The target is a putative pterin-4-alpha-carbinolamine dehydratase from Bacteria.

Target sequence: MSNLKDEKCVPCMGGIPPLSLAAIRTYQPEAPDWELLEEDGIQKIRRNFAFDKYPLALAFVQQVGMLAEDEGHHPVMVVEWGRVTVTWWTHKIKGLHRNDFIMAAKSDDLYQALVAN

Starting binder, an antibody Fv with each chain numbered sequentially: VH: QVQLQESGPGLVKPSQTLSLSCTVSGGSSSKRRSADSWIRQYPGKGLEWIGYIILKGMTNYNPSLKSRITISQHTSENQFSLKLNSVTVADTAVYYCARLELPTRRAKNRRIWGQGTMVTVSS VL: QSVLTQPPSASGSPGQSVTISCTGTSSEIVSDGSLSWYQHHPGKAPKLIISEASKRPSGVPDRFSGSKSGNTASLTVSGLQAEDEAEYYCSSITYNASRVFGGGTKLTVL

Here is the predicted structure of the unmutated complex.
Amino acid sequence: MSNLKDEKCVPCMGGIPPLSLAAIRTYQPEAPDWELLEEDGIQKIRRNFAFDKYPLALAFVQQVGMLAEDEGHHPVMVVEWGRVTVTWWTHKIKGLHRNDFIMAAKSDDLYQALVAN
Amino acid sequence: QVQLQESGPGLVKPSQTLSLSCTVSGGSSSKRRSADSWIRQYPGKGLEWIGYIILKGMTNYNPSLKSRITISQHTSENQFSLKLNSVTVADTAVYYCARLELPTRRAKNRRIWGQGTMVTVSS
Amino acid sequence: QSVLTQPPSASGSPGQSVTISCTGTSSEIVSDGSLSWYQHHPGKAPKLIISEASKRPSGVPDRFSGSKSGNTASLTVSGLQAEDEAEYYCSSITYNASRVFGGGTKLTVL
């Protein structure tokens, strides 16, 4: 299994099916802290990121946002005191794509660089 | 055991571009995800953070230096570099590279510093 | 000017305790999770001695301790030894996710 964090997102063409559960299980080890969930029939992955200062939470959101723009794939993010919630899925296919796991893994790296560096 | 070593010219003339490299050796020879930083220390003064790069292109630079800095990661990720444009005597410092090795399923993160290289900006 | 203020110097005799302060210029600067102290002997790499305000990495003597109250961090070196003579820097993350260092404190062992 290659490291998803080394990959770039690829354009997602509509009309392909979302990842099967079996495929999702092959990617989850690369993003182990991300919860698989389903909302209105759409599978998504989500992680809560903890912060002890609100400005650091805002900085994290800005970094994930810039990553999203660079890769052409964008998440939902909710910022609140003590926490940022990031949710990845692919709108065009109404479910999960390999790109979502690539971006989840990269979101984890941005968090670690921010809080551990 | 991972080691970092800075390399580059010890003397640079004012208005030129300072170019430094950091070579990462030891430990695992495979690519490792990292946030790679440059820090400098003025003679007789404190440390100043220059910036870091992560994910082969996402940068965060010290705002006071931002317009003059480029930090790059090498394709193998065992080397990264700093370019500082339009140097003046005020850029004379010891330059350090540092790597934050990001966690894996089996390893926690780790911070490693180089020993530093002296750069003098003088006519 | 540094956004983290440290006294420029400190001194003590062997066996004594010395405390070095680090105060942020804004209440949002000093984060527990990003607050670090570095020991730097000239000619060598800086060495991390305190992380996350008060945690001591493996291999750092227990005579080094760190604490934080509000926007002020403190590094205490107890049982001072000659080898502790060095420059000490605090470091934290600013609002824009940039890391900053304090101006440094030159600790002299008398």
């Amino acid at each position: 299994m290659s490291n998803l964090k080394d990959e770039k997102c690829v354009p997602c063409m509509g009309g392909i099916p979302p990842l099967s559960l079996a495929a999702i299980r092959t990617y989850q080890p690369e993003a182990p802290d991300w919860e698989l969930l389903e909302e209105d029939g759409i599978q998504k992955i989500r992680r809560n990121f903890a912060f002890d200062k609100y400005p650091l939470a805002l900085a994290f959101v800005q970094q994930v946002g810039m990553l999203a723009e660079d890769e052409g794939h964008h998440p939902v993010m909710v910022v609140e005191w003590g926490r940022v919630t990031v949710t990845w899925w692919t709108h065009k296919i109404k479910g999960l794509h390999r790109n979502d796991f690539i971006m989840a893994a990269k979101s984890d790296d941005l968090y670690q660089a921010l809080v551990a560096n | 055991q991972v080691q970092l070593q800075e390399s580059g010219p010890g003397l640079v003339k004012p208005s030129q571009t300072l170019s430094l490299s950091c070579t990462v050796s030891g430990g695992s020879s495979s690519k490792r995800r990292s946030a790679d930083s440059w820090i400098r220390q003025y003679p007789g003064k404190g440390l100043e953070w220059i910036g870091y790069i992560i994910l082969k292109g996402m940068t965060n630079y010290n705002p006071s230096l931002k317009s003059r800095i480029t930090i790059s990661q090498h394709t193998s990720e065992n080397q990264f570099s700093l370019k500082l444009n339009s140097v003046t005597v005020a850029d004379t410092a010891v330059y350090y590279c540092a790597r934050l090795e990001l966690p894996t399923r089996r390893a926690k993160n780790r911070r490693i510093w180089g020993q530093g290289t002296m750069v003098t900006v003088s006519s | 000017q540094s956004v983290l203020t440290q006294p420029p110097s400190a001194s003590g005799s062997p066996g004594q305790s010395v405390t070095i302060s680090c105060t942020g210029t804004s209440s949002e600067i000093v984060s527990d999770g990003s607050l670090s102290w570095y020991q730097h002997h000239p000619g060598k790499a800086p060495k991390l001695i305190i992380s996350e305000a008060s945690k001591r990495p493996s291999g750092v003597p227990d005579r080094f301790s760190g604490s934080k109250s509000g926007n002020t961090a403190s590094l205490t070196v107890s049982g001072l030894q000659a080898e502790d003579e060095a420059e000490y820097y605090c470091s934290s993350i600013t609002y824009n996710a940039s890391r900053v260092f304090g101006g440094g404190t030159k600790l002299t062992v008398l």

Structures and outcomes alike are computed, not measured: each effect comes from comparing how a structure prediction model rates the interfaces of two designs.

**Variant 1: light 27, 95 and 97**

What happens if the light chain takes three substitutions at once, serine 27 to alanine, tyrosine 95 to histidine and alanine 97 to phenylalanine? The variant is predicted to bind more weakly than the starting design, which stays the best design so far. In CDR-L3, Tyr95 rests against target Pro55, and His95 keeps only a slight contact there. Phe97 does gain firm contact with target Ala59, where Ala97 made only light ones. In CDR-L1, residue 27 loses a faint contact with target Lys53. The weakened hold on Pro55 may matter, but the three changes can't be separated.

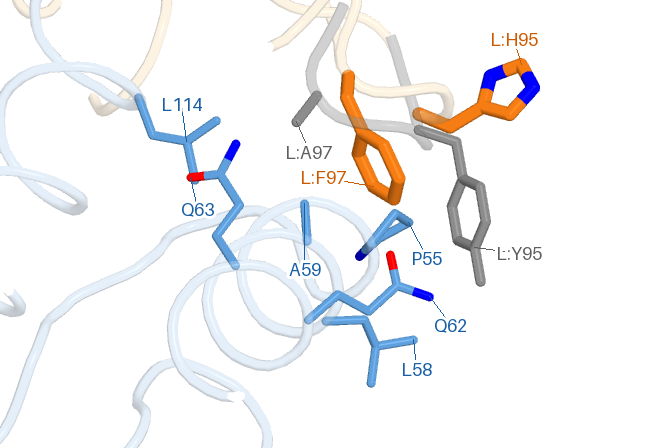
Light alanine 97 to phenylalanine and tyrosine 95 to histidine, with old side chains gray, new ones orange and target residues, including Pro55, Ala59 and Gln63, blue. Only one of the repeated predictions is pictured each time, with dashes for its possible hydrogen bonds; only those that persist from model to model count as bonds in the text.

**Variant 2: light 95**

Does the hydroxyl of light Tyr95 matter? Tyrosine 95 to phenylalanine, made alone, tests it. Predicted affinity is about unchanged, and the substitution is not carried forward. Both side chains sit against target Pro55. The ring remains and only the hydroxyl goes, which suggests that this polar group adds little here.

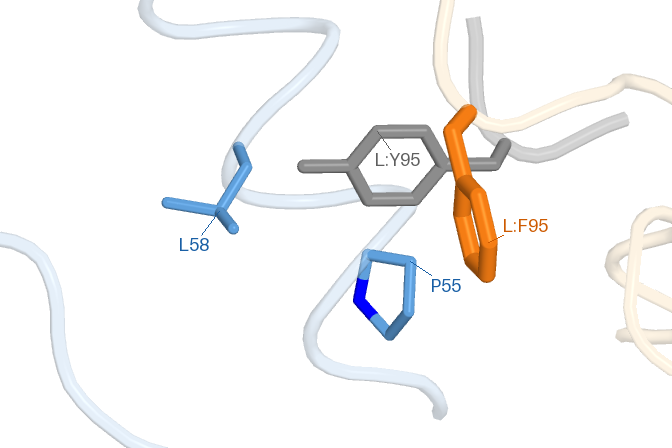
Light tyrosine 95 to phenylalanine, beside target Pro55 and Leu58.

**Variant 3: heavy 52**

Can a small polar residue stand in for an aromatic one in CDR-H2? Here heavy tyrosine 52 becomes threonine. The variant ranks far lower, so Tyr52 stays. In the best design so far, Tyr52 hydrogen-bonds to target Gln63 and lies against target Ala113. With Thr52 the model finds no placement it trusts, so the new contacts can't be read. A likely reason is that threonine is too small to replace the broad surface of the ring.

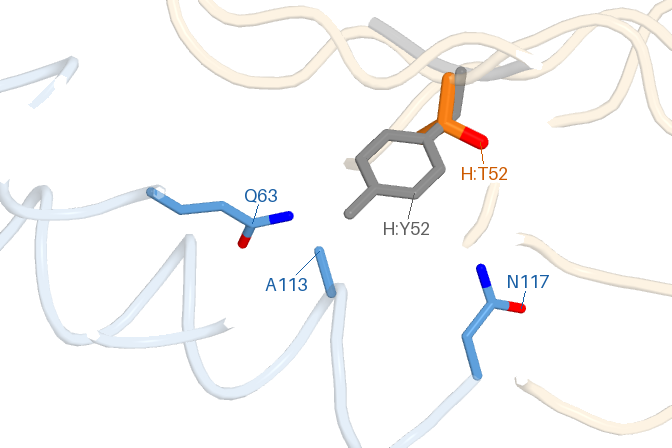
Heavy tyrosine 52 to threonine, with target Gln63, Ala113 and Asn117.

**Variant 4: light 27**

Would a negative charge at the edge of CDR-L1 find a use near target Lys53? The substitution is light serine 27 to aspartate. It ranks level with the best design so far, which is kept. Ser27 makes only a faint contact with Lys53. Asp27 gains a hydrogen bond to Lys53, but through its backbone, not its new acidic side chain. The added charge therefore seems to do little work.

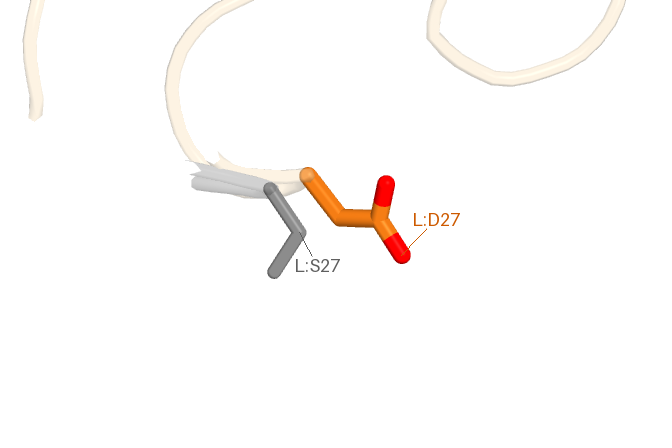
Light serine 27 to aspartate, with no target residue close enough to be drawn.

**Variant 5: heavy 57**

What does a long, positively charged side chain do where CDR-H2 has only a glycine? Heavy glycine 57 becomes arginine. The variant is predicted to bind more tightly, and Arg57 is carried forward into the new best design so far. Gly57 has no lasting contact with the target. Arg57 forms a salt bridge with target Asp70, although it also comes near the like-charged target Lys8. The attraction to Asp70 probably outweighs that repulsion.

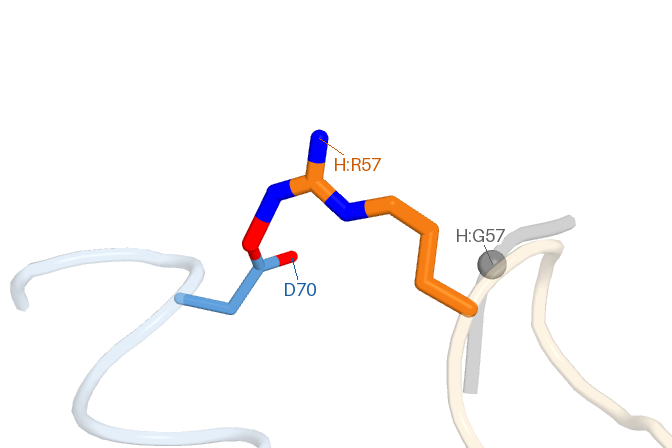
Heavy glycine 57 to arginine, with target Asp70.

**Variant 6: heavy 54 and 100, light 93**

How does the interface respond when three hydrophobic residues change together: heavy isoleucine 54 to tryptophan, heavy leucine 100 to asparagine, and light isoleucine 93 to methionine? Predicted affinity decreases sharply, and none of the three is kept. Before the change, Ile54 contacts target Asp109, Leu100 covers target Ala116 and Asn117, and Ile93 sits on target Leu56 and Val115. Afterward the model offers no reliable placement for any of them. A bulky ring at 54 and a polar group at 100 are both plausible culprits, but nothing here isolates either.

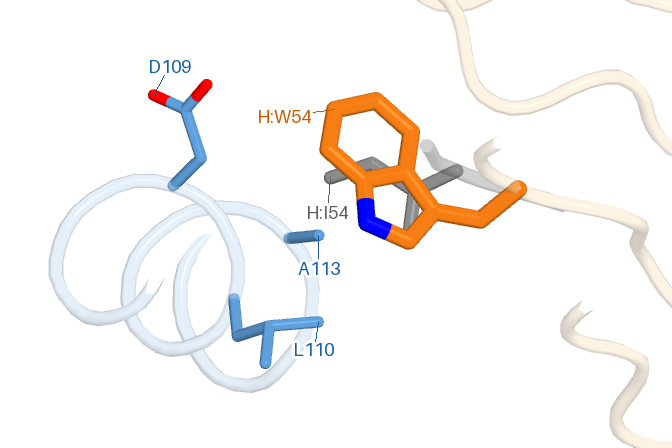
Heavy isoleucine 54 to tryptophan, with target Asp109, Leu110 and Ala113.

**Variant 7: heavy 60**

Does heavy position 60, at the margin of CDR-H2, welcome an acid? The substitution is asparagine 60 to glutamate. The variant ranks lower, and Asn60 remains. Asn60 lightly touches target Gln63 and Leu114; Glu60 touches these and target Ala59, just as lightly. Elsewhere, heavy Tyr52 gains a hydrogen bond to Gln63 while heavy Ser37 loses one to target Asn117. One possible reason is that the new negative charge finds no positive partner.

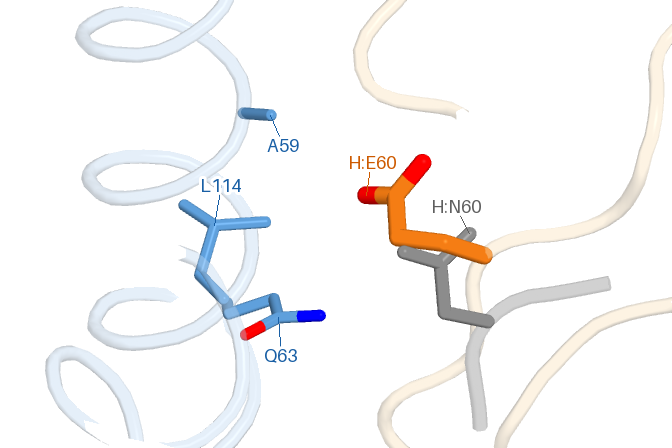
Heavy asparagine 60 to glutamate, with target Ala59, Gln63 and Leu114.

**Variant 8: heavy 52, light 34 and 93**

Can the interface absorb three trimmed side chains: heavy tyrosine 52 to phenylalanine, light serine 34 to alanine, and light isoleucine 93 to serine? Predicted affinity barely moves, and the best design so far stands. Phe52 still packs against target Ala113. Ala34 has a looser contact with target Val115 than Ser34 had. Ser93 gives up Ile93's hydrophobic contacts with target Leu56 and Val115, but its side chain hydrogen-bonds to the backbone of target Leu114. Light Lys68 also gains a salt bridge with target Asp52. New polar contacts may offset the lost hydrophobic ones.

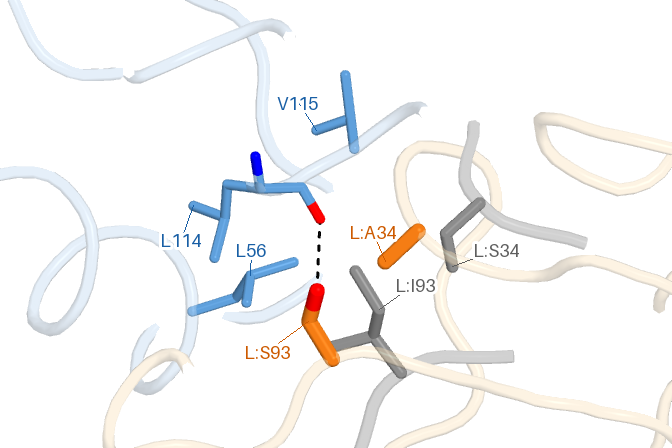
Light isoleucine 93 to serine and serine 34 to alanine, with target Leu56, Leu114 and Val115.

**Variant 9: light 33**

What if CDR-L1 swaps its small glycine 33 for glutamate? The result is a near tie, so Gly33 stays. Gly33 only grazes target Val115, whereas Glu33 packs against target Phe51 and Val115, and its side chain hydrogen-bonds to the backbone of target Asp52. It also puts a negative charge beside Asp52's own. Meanwhile light Ile93 loses its contact with Val115, and heavy Met58 loses one with target Leu110. The repulsion and these losses may cancel the gains.

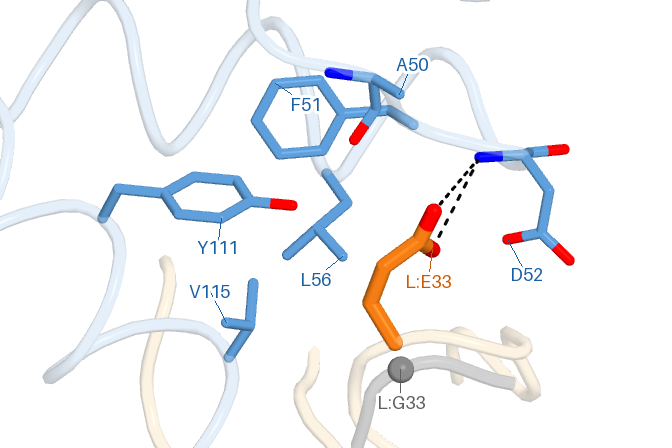
Light glycine 33 to glutamate, with target Phe51, Asp52, Leu56 and Val115 among the residues drawn.

**Variant 10: light 93**

Does a larger hydrophobic residue serve better in CDR-L3? Light isoleucine 93 becomes phenylalanine. The two designs rank about equally, and Ile93 is retained. Both residues sit on target Leu56; the second contact shifts from target Val115 to target Leu114. One greasy contact replaces another, which fits the lack of change.

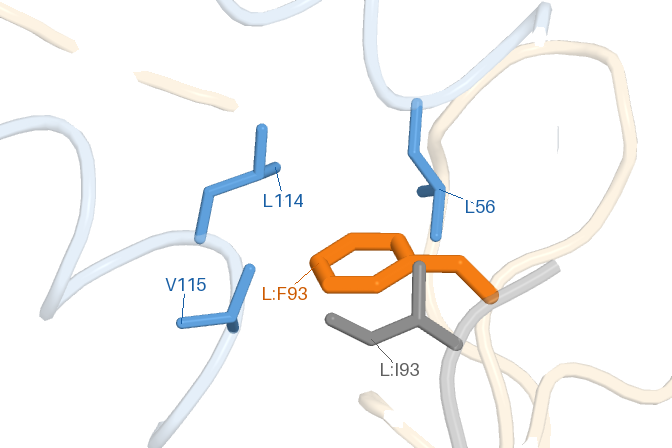
Light isoleucine 93 to phenylalanine, with target Leu56, Leu114 and Val115.

**Variant 11: heavy 111, light 29 and 95**

What follows from combining heavy arginine 111 to asparagine, light isoleucine 29 to proline, and light tyrosine 95 to histidine? Overall predicted affinity holds steady, and none of these substitutions is carried forward. The Arg111 side chain hydrogen-bonds to the backbone of target Ala116, while Asn111 merely brushes target Asn117. Pro29 gains a backbone hydrogen bond to target Lys53, and His95 still packs on target Pro55. Losses and gains appear to balance, though the individual effects stay hidden.

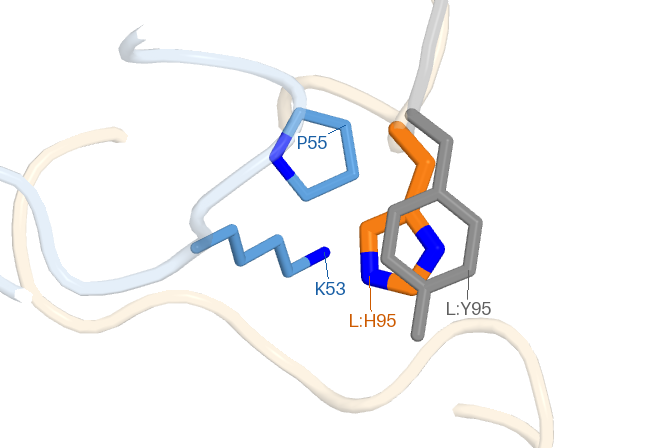
Light tyrosine 95 to histidine, with target Lys53 and Pro55.

**Variant 12: heavy 54 and 104, light 29**

And if heavy isoleucine 54 becomes threonine, heavy threonine 104 becomes isoleucine, and light isoleucine 29 becomes leucine? This variant ranks far lower, and the best design so far is unchanged. Ile54 had contacted target Asp109, Thr104 had no steady contact, and Ile29 only skimmed target Lys53. None of the replacements can be placed with confidence. The more polar Thr54 is a suspect, since its position had the firmest contact, but the set does not prove it.

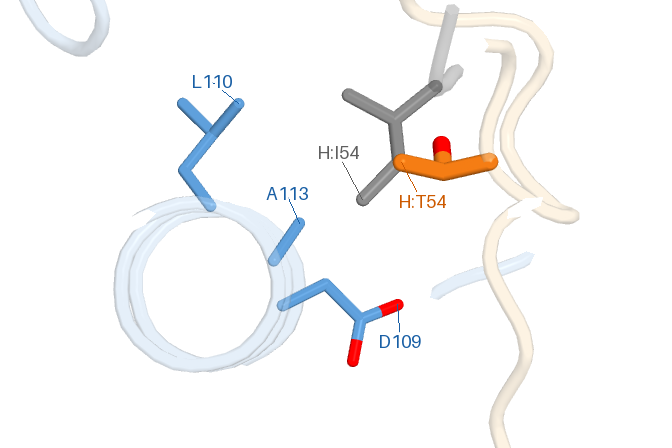
Heavy isoleucine 54 to threonine, with target Asp109, Leu110 and Ala113.

**Variant 13: heavy 54**

What does losing a single carbon do at the same CDR-H2 position? Heavy isoleucine 54 becomes valine, alone. The variant is predicted to bind more tightly, and Val54 joins Arg57 in the new best design so far. Ile54 sits against target Asp109; Val54 packs on target Ala113 instead. Heavy Ala35 now reaches Ala113 too, and heavy Leu55 contacts Asp109. The slightly smaller side chain, still hydrophobic, probably allows a closer fit beside the small alanine.

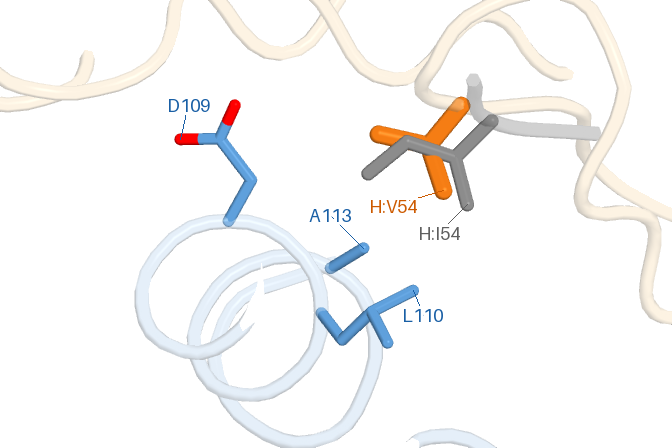
Heavy isoleucine 54 to valine, with target Asp109, Leu110 and Ala113.

**Variant 14: heavy 111**

Is the arginine at heavy 111, in CDR-H3, needed for its hydrogen bond? Arginine 111 to leucine removes it. Predicted affinity stays about the same, and Arg111 is kept. Its side chain had bonded to the backbone of target Ala116, while Leu111 has no lasting contact. Light Ser31 picks up a contact with target Asp52, which may make up part of the loss.

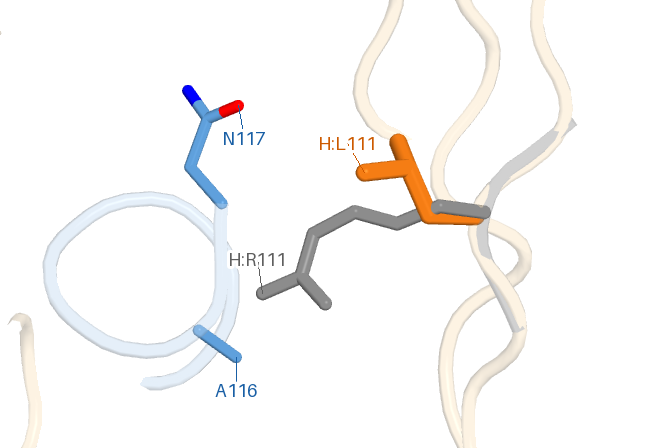
Heavy arginine 111 to leucine, with target Ala116 and Asn117.

**Variant 15: heavy 102**

Would a larger aromatic residue in CDR-H3 cover more of the target? Heavy leucine 102 becomes tyrosine. The variant is predicted to bind more weakly, so Leu102 stays. Tyr102 does cover more, touching target Gln112 as well as Asp109. But heavy Pro103 loses its contact with Gln112, heavy Ala35 its contact with target Ala113, and heavy Ser37 its hydrogen bond to target Asn117. The bulkier ring may be crowding its neighbors.

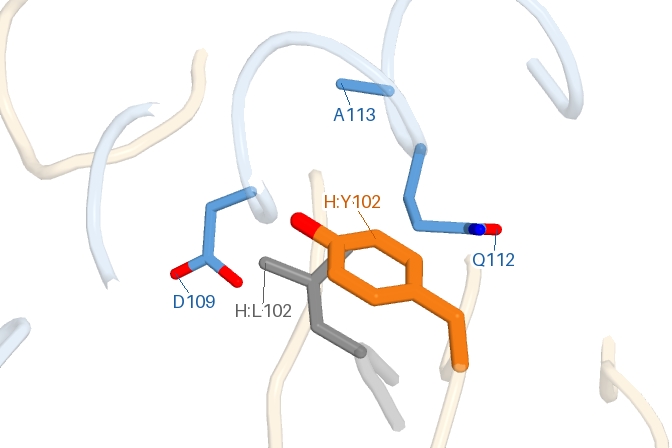
Heavy leucine 102 to tyrosine, with target Asp109, Gln112 and Ala113.

**Variant 16: heavy 52 and 55, light 95**

What happens with heavy tyrosine 52 to phenylalanine, heavy leucine 55 to histidine, and light tyrosine 95 to leucine together? The variant ranks far lower and is set aside. Phe52 still packs on target Ala113, and Leu95 contacts target Lys53 and Pro55. His55 gains a hydrogen bond to target Asp109 but gives up Leu55's contact with target Leu67. Light Arg99 also stops packing on target Asn117. Putting a polar ring in a hydrophobic spot may hurt, yet these contacts don't fully explain so large a drop.

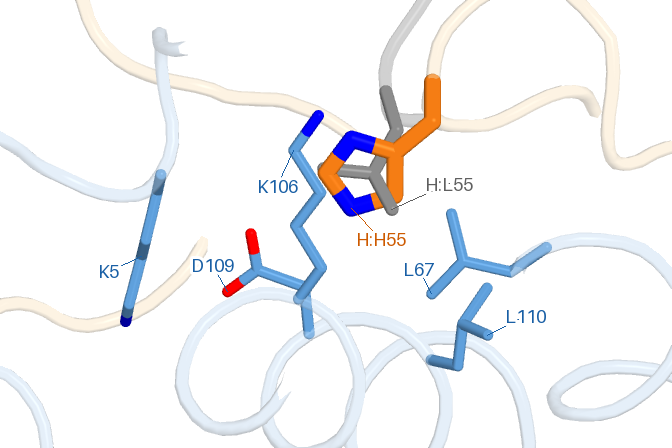
Heavy leucine 55 to histidine, with target Leu67, Lys106, Asp109 and Leu110 among the residues drawn.

**Variant 17: heavy 109, light 34 and 95**

How do heavy asparagine 109 to arginine, light serine 34 to tyrosine, and light tyrosine 95 to aspartate fare as a set? Predicted affinity increases, and all three are carried forward. Arg109 keeps the hydrogen bond to target Gln112 and adds packing on target Ala116. Tyr34 replaces a slight touch on target Val115 with contacts across Asp52, Lys53, Leu56 and Val115, plus a side-chain hydrogen bond to the backbone of Asp52. Asp95 still packs on target Pro55 and forms a salt bridge with Lys53. Each change plausibly helps, but their shares are unknown.

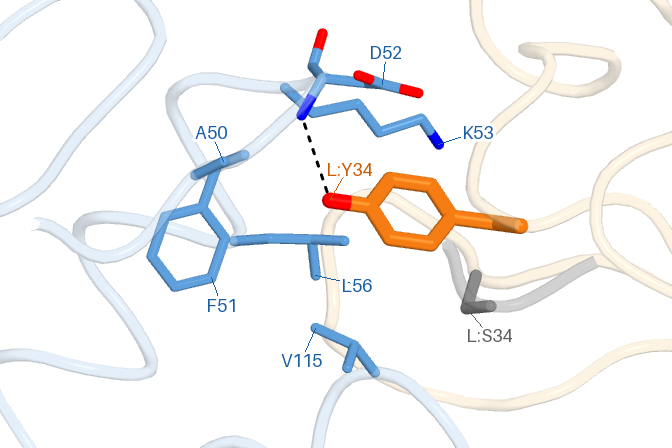
Light serine 34 to tyrosine, with target Asp52, Lys53, Leu56 and Val115 among the residues drawn.

**The final design**

The last variant is the best overall, and is predicted to bind far more tightly than the starting design. It carries heavy Val54, Arg57 and Arg109, and light Tyr34 and Asp95.

Final design: VH: QVQLQESGPGLVKPSQTLSLSCTVSGGSSSKRRSADSWIRQYPGKGLEWIGYIVLKRMTNYNPSLKSRITISQHTSENQFSLKLNSVTVADTAVYYCARLELPTRRAKRRRIWGQGTMVTVSS VL: QSVLTQPPSASGSPGQSVTISCTGTSSEIVSDGYLSWYQHHPGKAPKLIISEASKRPSGVPDRFSGSKSGNTASLTVSGLQAEDEAEYYCSSITDNASRVFGGGTKLTVL

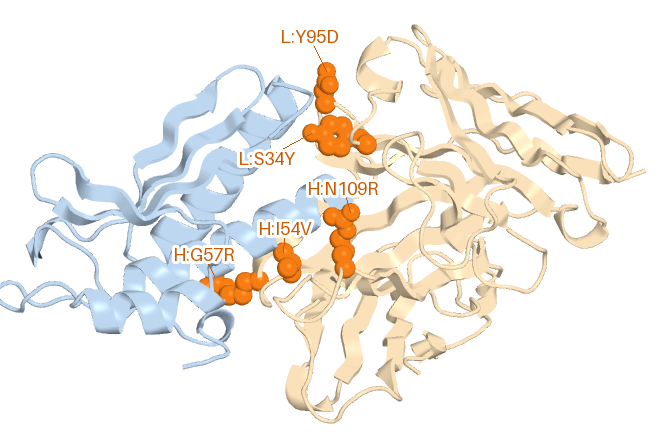
The whole final complex, target pale blue and binder pale orange, with the side chains that differ from the start as orange spheres.

**What this target wants from a binder**

The predictions favor a heavy chain that lays hydrophobic side chains along the target's Leu67, Asp109, Leu110 and Ala113. Position 54 does best with compact valine; tryptophan and threonine appear there only in sets that fall far behind. Position 52 calls for an aromatic ring: threonine alone is very costly, while phenylalanine keeps the contact but was tried only in company. Leucine suits 102 better than tyrosine, and probably suits 55 better than histidine.

Charge pays where it meets its opposite. Arginine at heavy 57 reaches Asp70, and heavy Arg33, never varied, pairs with Asp109. Glutamate at heavy 60 is best avoided.

On the light chain, tyrosine at 34 and aspartate at 95 look favorable around Asp52, Lys53 and Pro55, though they were tested only together, alongside heavy Arg109. Position 93 accepts isoleucine or phenylalanine equally. Some contacts matter less than they look: heavy Arg111 can become leucine at little predicted cost.